Redesigning a nanobody against a DUF35 domain-containing protein

The target is a DUF35 domain-containing protein from Rhodobiaceae bacterium: MDILQVYKCVKCSKETFPQKLICNNCGSIDFIMINSEHAIVEETSIIRHMLGSKDWKPRKIGSVRTNKGVLLTVGLSDEIVSGDKIILFQKDGAILGRKE

The starting nanobody, numbered sequentially along its chain: QVKLEESGGGLVQAGGSLRLSCAASERSGSIKAMAWFRQAPGAEREFVAVIRMSDGITYYADSVKGRFTISRDNAKVTVYLQMNNLKREDTAVYFCAVLKRGLLTDNEKNYDYWGQGTQVTVSS

Backbone model:
């Protein structure tokens, strides 16, 4: 499991995800990847079907917000609800959250 | 394979200054960036600062911003860390690291080569 990294503009400090070619705030092309581990769950929902998959099991997802305001859609374990503090990580190309 | 040699550590009073150096060996390949990390007793290693060797763009951890300055000398393939206004919480072993490619990063797992570390001790 890898800590999620987000992209921070080195000029204006705006954080974004996923990677951008040009900073939306100041136009700089220079970014640093930084660890972004903590987030708070804003909303959750259940994906009951995935297009093109026969074996899809319902999965909880949520919109979560990092300490610096980056909004992400991540996979969540079933017990996680809105307002929970979570730790973000990557596994097999997916962004996931686990309860702190 | 890049060999890294840190120097300049030592004992200093709070409020004082130290300058660390890290020289990369003659076997260095293309080096994208050089960075400093530190590890206090009982703590995980944490990022301090990084500099991109090509153009000198820098990034600092919030805890050292305004007090520490990273710089480089491309001819010597050397990075420096000027540490001013030192505090007791700055006490740690300081490690130099090399990033061979990719974006700058504060994540230690992305760095390819590491020095042995130099001790900095800040007394009151």
């Amino acid at each position: 499991m890898d800590i999620l990294q987000v992209y921070k503009c080195v000029k204006c400090s705006k954080e974004t995800f996923p990677q951008k070619l040009i900073c939306n705030n100041c136009g700089s092309i220079d970014f640093i990847m930084i660890n972004s581990e903590h987030a708070i769950v804003e909303e959750t929902s259940i994906i009951r079907h995935m297009l093109g998959s026969k074996d899809w099991k319902p999965r909880k997802i949520g919109s979560v917000r990092t300490n610096k305001g980056v909004l992400l859609t991540v996979g969540l374990s079933d017990e996680i609800v809105s307002g929970d503090k979570i730790i973000l990580f990557q596994k097999d190309g997916a962004i996931l959250g686990r309860k702190e | 394979q890049v060999k890294l040699e840190e120097s300049g550590g030592g004992l200093v009073q709070a409020g004082g200054s130290l300058r660390l150096s890290c020289a990369a060996s003659e076997r260095s390949g293309s080096i994208k960036a050089m960075a400093w990390f530190r590890q206090a007793p009982g703590a995980e290693r944490e990022f301090v600062a990084v500099i991109r060797m090509s153009d000198g763009i820098t990034y600092y951890a919030d805890s050292v911003k305004g007090r520490f300055t990273i710089s480089r000398d491309n001819a010597k393939v050397t990075v420096y860390l000027q540490m001013n206004n030192l505090k007791r919480e700055d006490t740690a072993v300081y490690f130099c690291a090399v990033l061979k490619r990719g974006l700058l990063t504060d994540n230690e797992k992305n760095y390819d080569y590491w020095g042995q570390g130099t001790q900095v001790t800040v007394s009151s």

Every structure and effect on binding here is a computed prediction, not a measurement.

Problem, round 1: In the binder's CDR2 loop, I57 rests against target V10 and D30. Does I57V weaken the interaction?

Solution: No, the predicted interaction is essentially unaffected. The shorter valine keeps V10 but loses D30, suggesting that the latter contact matters little here. The starting design remains the parent, the best so far and the base for further swaps.

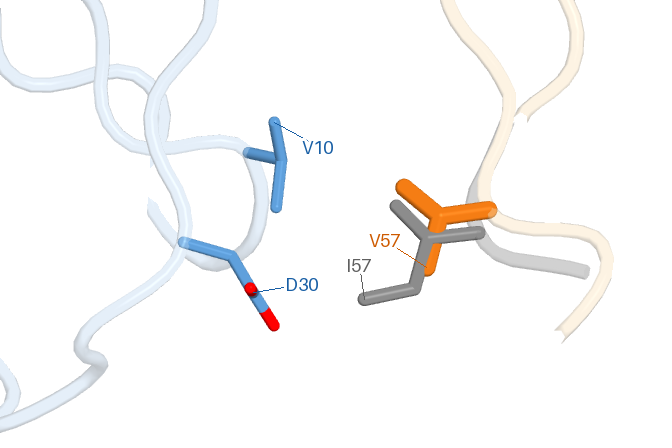
I57V beside target V10 and D30, with the old side chain gray, the new one orange and target residues blue. Each close-up shows one of several predicted models, with close polar atoms joined by dashes; only those that persist from model to model count as bonds in the text.

Problem, round 2: CDR3 residue D106 pairs backbone to backbone with target M33, leans on I34 and hydrogen-bonds to the N35 backbone. True or false: D106G would boost affinity.

Solution: False; predicted affinity stays level, and the parent stands. Glycine keeps only the backbone pairing, and binder T105 loses its bond to the M33 backbone. The aspartate side chain appears dispensable.

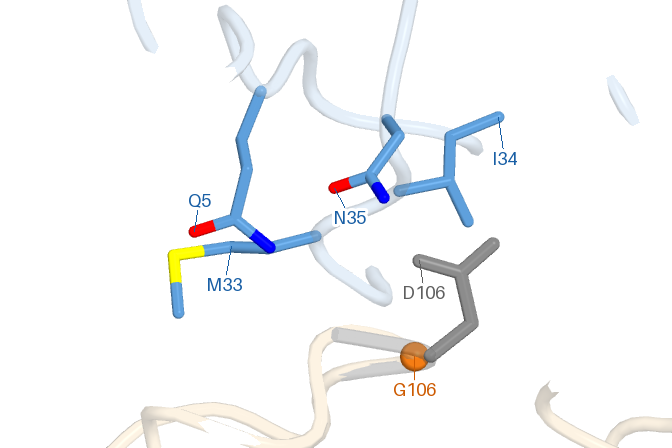
D106G with target Q5, M33, I34 and N35.

Problem, round 3: Binder I57 touches target V10 and D30. Y59, also in CDR2, hydrogen-bonds to target K8 and lies against K8, I32 and I34. T105, in CDR3, bonds to target Q5 and the M33 backbone while touching M33. Do I57P, Y59F and T105S together reduce binding?

Solution: Yes, they reduce predicted binding and are dropped. The variant has no reliable placement on the target. Proline might distort CDR2, but no swap can be singled out.

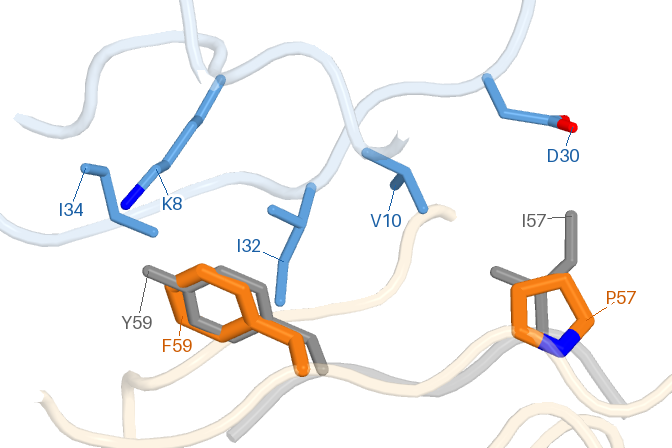
Y59F and I57P with target K8, V10, D30, I32 and I34.

Problem, round 4: CDR3 residue L103 sits against target Y7 and M33. So if I introduce L103I, does binding go down?

Solution: No, predicted binding holds steady. Isoleucine keeps both contacts and adds target F31. This nonpolar patch seems to accept either shape, and the parent is unchanged.

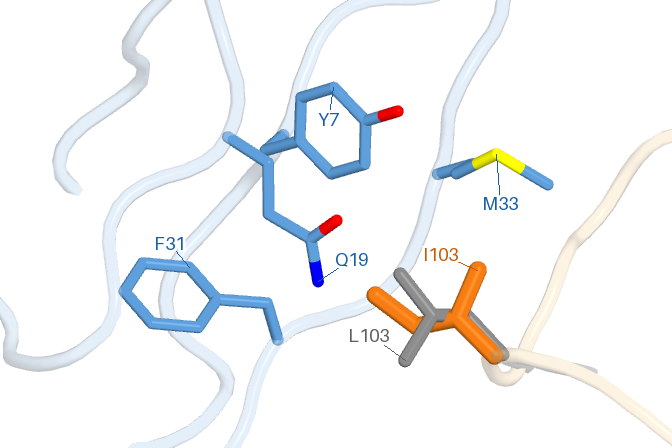
L103I with target Y7, Q19, F31 and M33.

Problem, round 5: Binder Y59 hydrogen-bonds to target K8 and lies against K8, I32 and I34. Does Y59F alone outperform the parent at binding?

Solution: No, they are predicted to perform alike, so tyrosine stays. Phenylalanine gives up the hydrogen bond and I34 but still covers K8 and I32. The hydroxyl looks optional, which also suggests that Y59F alone does not explain round 3.

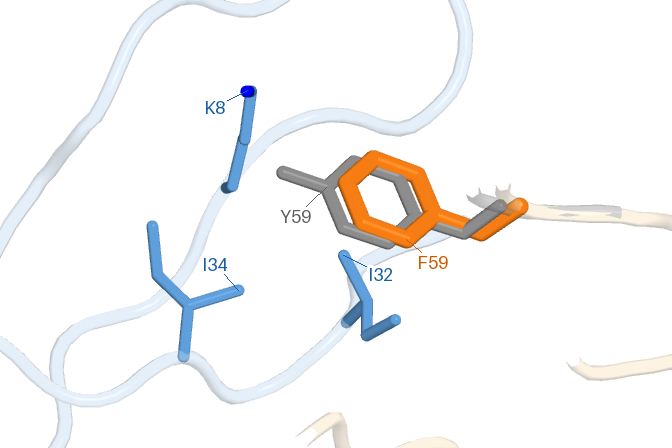
Y59F with target K8, I32 and I34.

Problem, round 6: Binder Y59 contacts target K8, I32 and I34, while T105 bonds to target Q5 and M33. In CDR3, N107 touches target Q5 and hydrogen-bonds to N35. Would you expect Y59F, T105F and N107H together to push affinity up or down?

Solution: Down, and sharply, in the prediction. No dependable binding geometry emerges, and the swaps are discarded. Since Y59F alone is tolerated, suspicion falls on the rings replacing small polar side chains in CDR3, though neither is isolated.

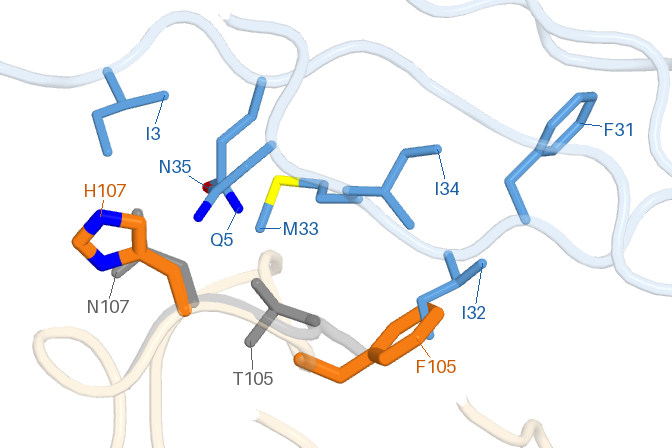
T105F and N107H laid onto the parent's pose, with target Q5, M33, I34 and N35 among the residues drawn.

Problem, round 7: The ring of binder Y59 lies across target K8, I32 and I34. Does Y59I weaken the interaction?

Solution: Yes, it weakens the modelled interaction, and the parent stays. The variant's position on the target is uncertain. A short, branched side chain probably cannot cover the surface that a flat ring does.

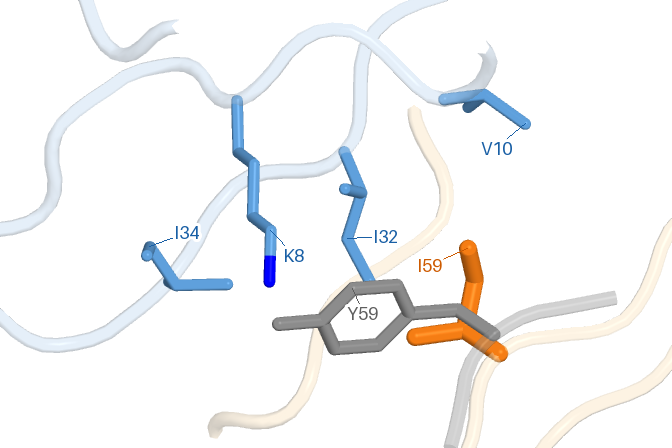
Y59I with target K8, V10, I32 and I34.

Problem, round 8: Consider binder Y59 again, with its contacts to target K8, I32 and I34. True or false: Y59M would boost affinity.

Solution: False; predicted affinity falls steeply, with no trustworthy pose, so tyrosine remains. Methionine is long and nonpolar but flexible. With phenylalanine tolerated and isoleucine not, this position appears to need an aromatic ring.

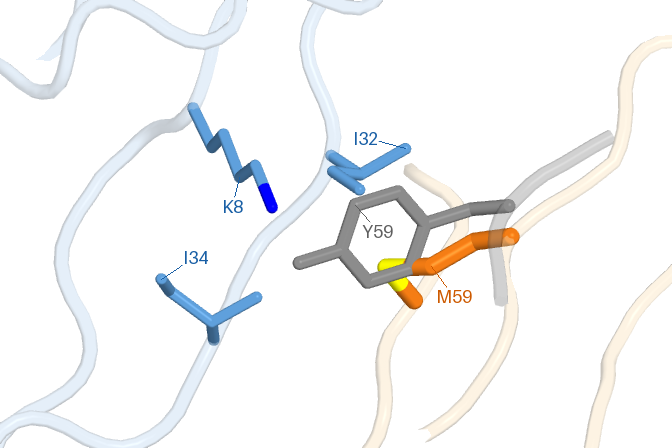
Y59M with target K8, I32 and I34.

Problem, round 9: CDR2 residue D55 has no steady target contact. Binder L103 touches target Y7 and M33, and D106 contacts target M33, I34 and N35. Do D55N, L103V and D106V together reduce binding?

Solution: No, they increase predicted binding, and this variant becomes the parent. N55 grazes target D30, and V103 adds target I32. V106 keeps the M33 backbone pairing and I34, trading N35 for I32, while binder T105 loses its bond to the M33 backbone. Better nonpolar cover of I32 may help, as may removing a negative charge near D30, but the credit cannot be divided.

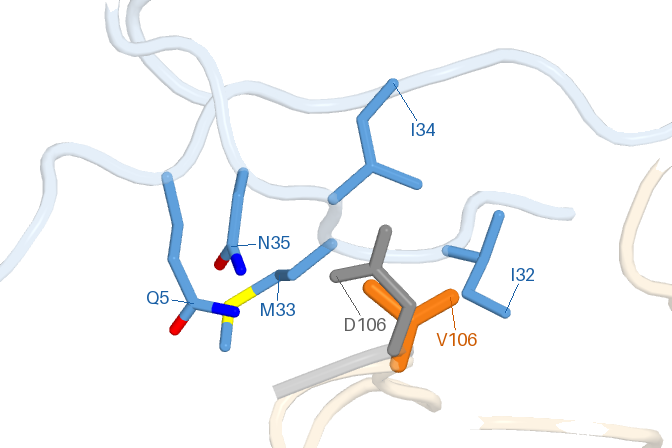
D106V with target Q5, I32, M33, I34 and N35.

Problem, round 10: In this parent, binder I57 only brushes target V10 and D30. So if I introduce I57M, does binding go down?

Solution: No, it holds steady in the prediction, and isoleucine is kept. Methionine settles more fully against both residues without benefit. As with valine, the exact nonpolar shape seems unimportant here.

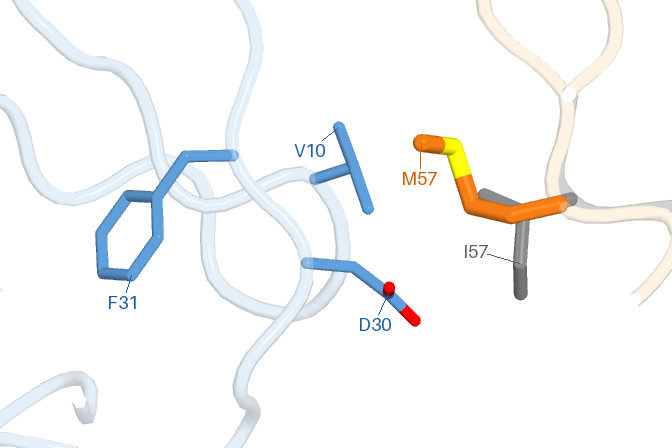
I57M with target V10, D30 and F31.

Problem, round 11: CDR3 residue N110 makes glancing contact with target Q5 and M33. Does N110Q outperform the parent at binding?

Solution: No, their predicted binding is similar, and the parent stands. Glutamine finds no lasting contact, and binder T105 slips off target M33. Position 110 is probably peripheral.

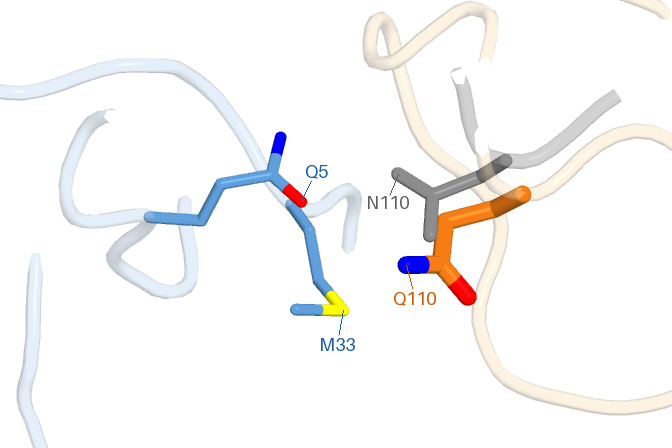
N110Q with target Q5 and M33.

Problem, round 12: CDR2 residue R52 forms a salt bridge with target D30. In your opinion, does R52K push affinity up or down?

Solution: Up, by prediction, and the swap is carried forward. Lysine keeps the salt bridge, and binder N55 now hydrogen-bonds to D30, although T105 loses its bond to target Q5. Lysine's smaller charged tip may leave room for N55 to share the carboxylate.

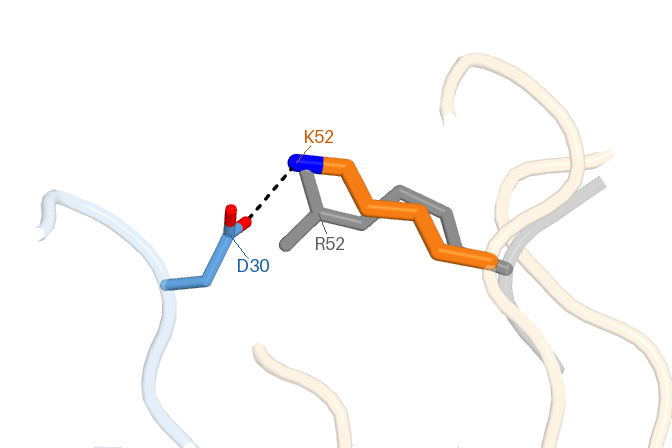
R52K with target D30.

Problem, round 13: Binder T105 now just rests against target M33. Does T105N weaken the interaction?

Solution: No, the predicted interaction tightens, giving a new parent. Asparagine leaves M33 and restores the hydrogen bond to target Q5. Binder N107 also moves off Q5 and regains its bond to target N35. The longer amide may reach Q5 in a way that better positions this stretch of CDR3.

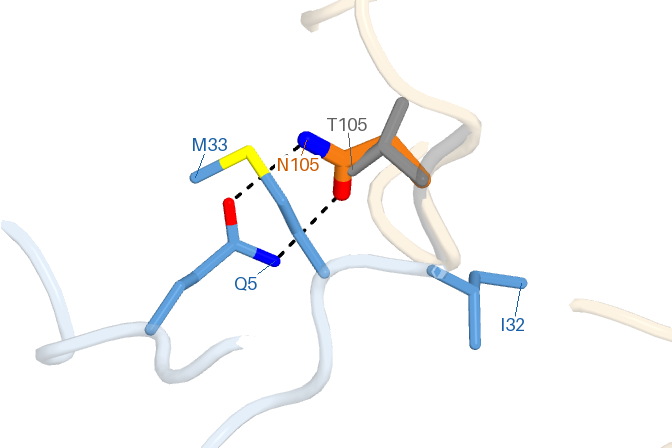
T105N with target Q5, I32 and M33.

Problem, round 14: Binder N105 bonds to target Q5, and N110 grazes it. V106 covers target I32 and I34 and pairs with the M33 backbone. True or false: N105T, V106D and N110Q together would boost affinity.

Solution: False; predicted affinity goes down heavily, and the parent is retained. T105 touches M33, both T105 and D106 bond to Q5, and Q110 has no steady contact. D106 keeps M33 and I34 but loses I32, and binder N107 loses its bond to target N35. N110Q was neutral earlier, so the two reversions are likelier causes, though their effects are not separated.

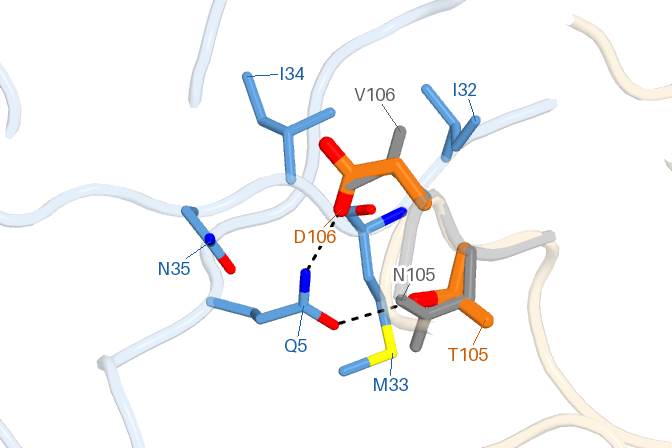
V106D and N105T with target Q5, I32, M33, I34 and N35.

Problem, round 15: Binder N107 hydrogen-bonds to target N35. Does N107Y reduce binding?

Solution: Yes, it greatly reduces predicted binding and is set aside. Tyrosine leans on target Q5 instead of bonding to N35. Binder N110 gains a bond to Q5, but K109 loses its salt bridge with target D2. The bulky ring probably displaces this polar part of the loop, in keeping with round 6.

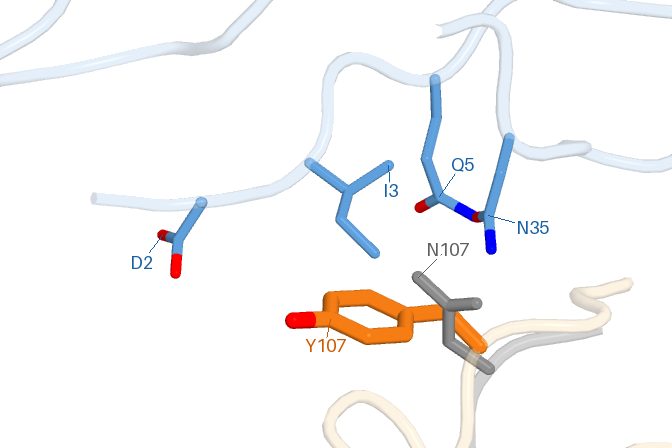
N107Y with target D2, I3, Q5 and N35.

Problem, round 16: CDR2 residue V50 lightly touches target I32. So if I introduce V50L, does binding go down?

Solution: Yes, predicted binding drops a long way, so valine stays. Leucine presses against I32, while binder V103 loses target F31 and I32. The larger side chain seems to crowd CDR3 away from this patch.

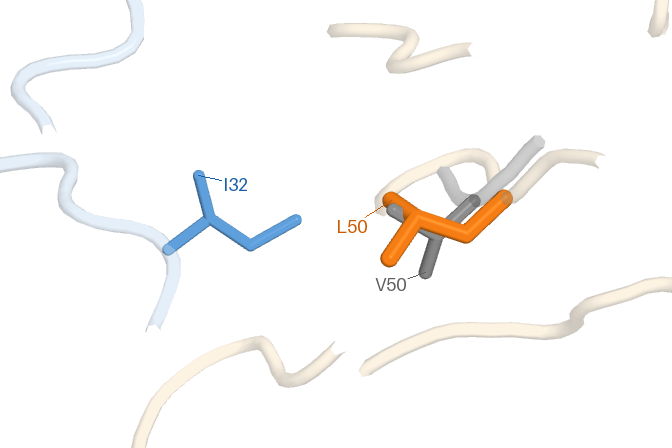
V50L with target I32.

The best design overall comes from round 13 and carries R52K, D55N, L103V, T105N and D106V. It is predicted to bind far better than the start, with moderate confidence in the modelled interface.

Its sequence is: QVKLEESGGGLVQAGGSLRLSCAASERSGSIKAMAWFRQAPGAEREFVAVIKMSNGITYYADSVKGRFTISRDNAKVTVYLQMNNLKREDTAVYFCAVLKRGVLNVNEKNYDYWGQGTQVTVSS

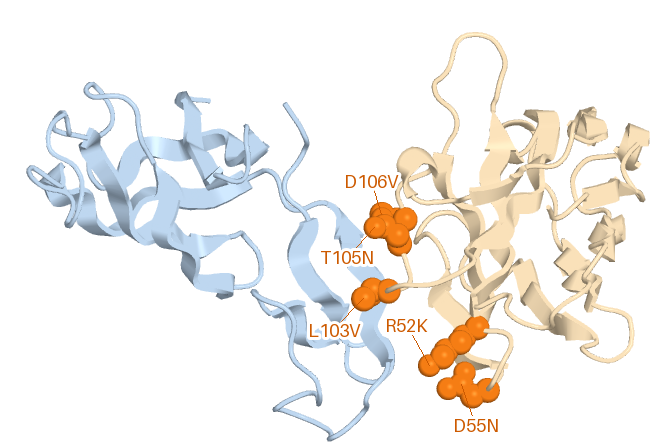
The final complex, with the target pale blue, the binder pale orange and side chains that differ from the start as orange spheres.

The predictions favor a binder whose CDR3 runs along the target's strand, with the backbones of 104 and 106 hydrogen-bonded to target M33. Target I32 is the nonpolar hub, touched by binder Y59, V103, L104 and V106. Position 59 needs an aromatic ring over target K8 and I32. Valines suit 103, against target Y7, F31 and M33, and 106, against target I34, although they were only introduced together. Position 57 accepts valine, isoleucine or methionine.

Around that core, the predictions favor well-fitted polar partners: binder K52 and N55 for target D30, N105 for target Q5, N107 for target N35 and K109 for target D2. They argue against replacing the ring at 59 with an aliphatic side chain, adding bulk at 50 or 107, and returning 105 and 106 together to threonine and aspartate.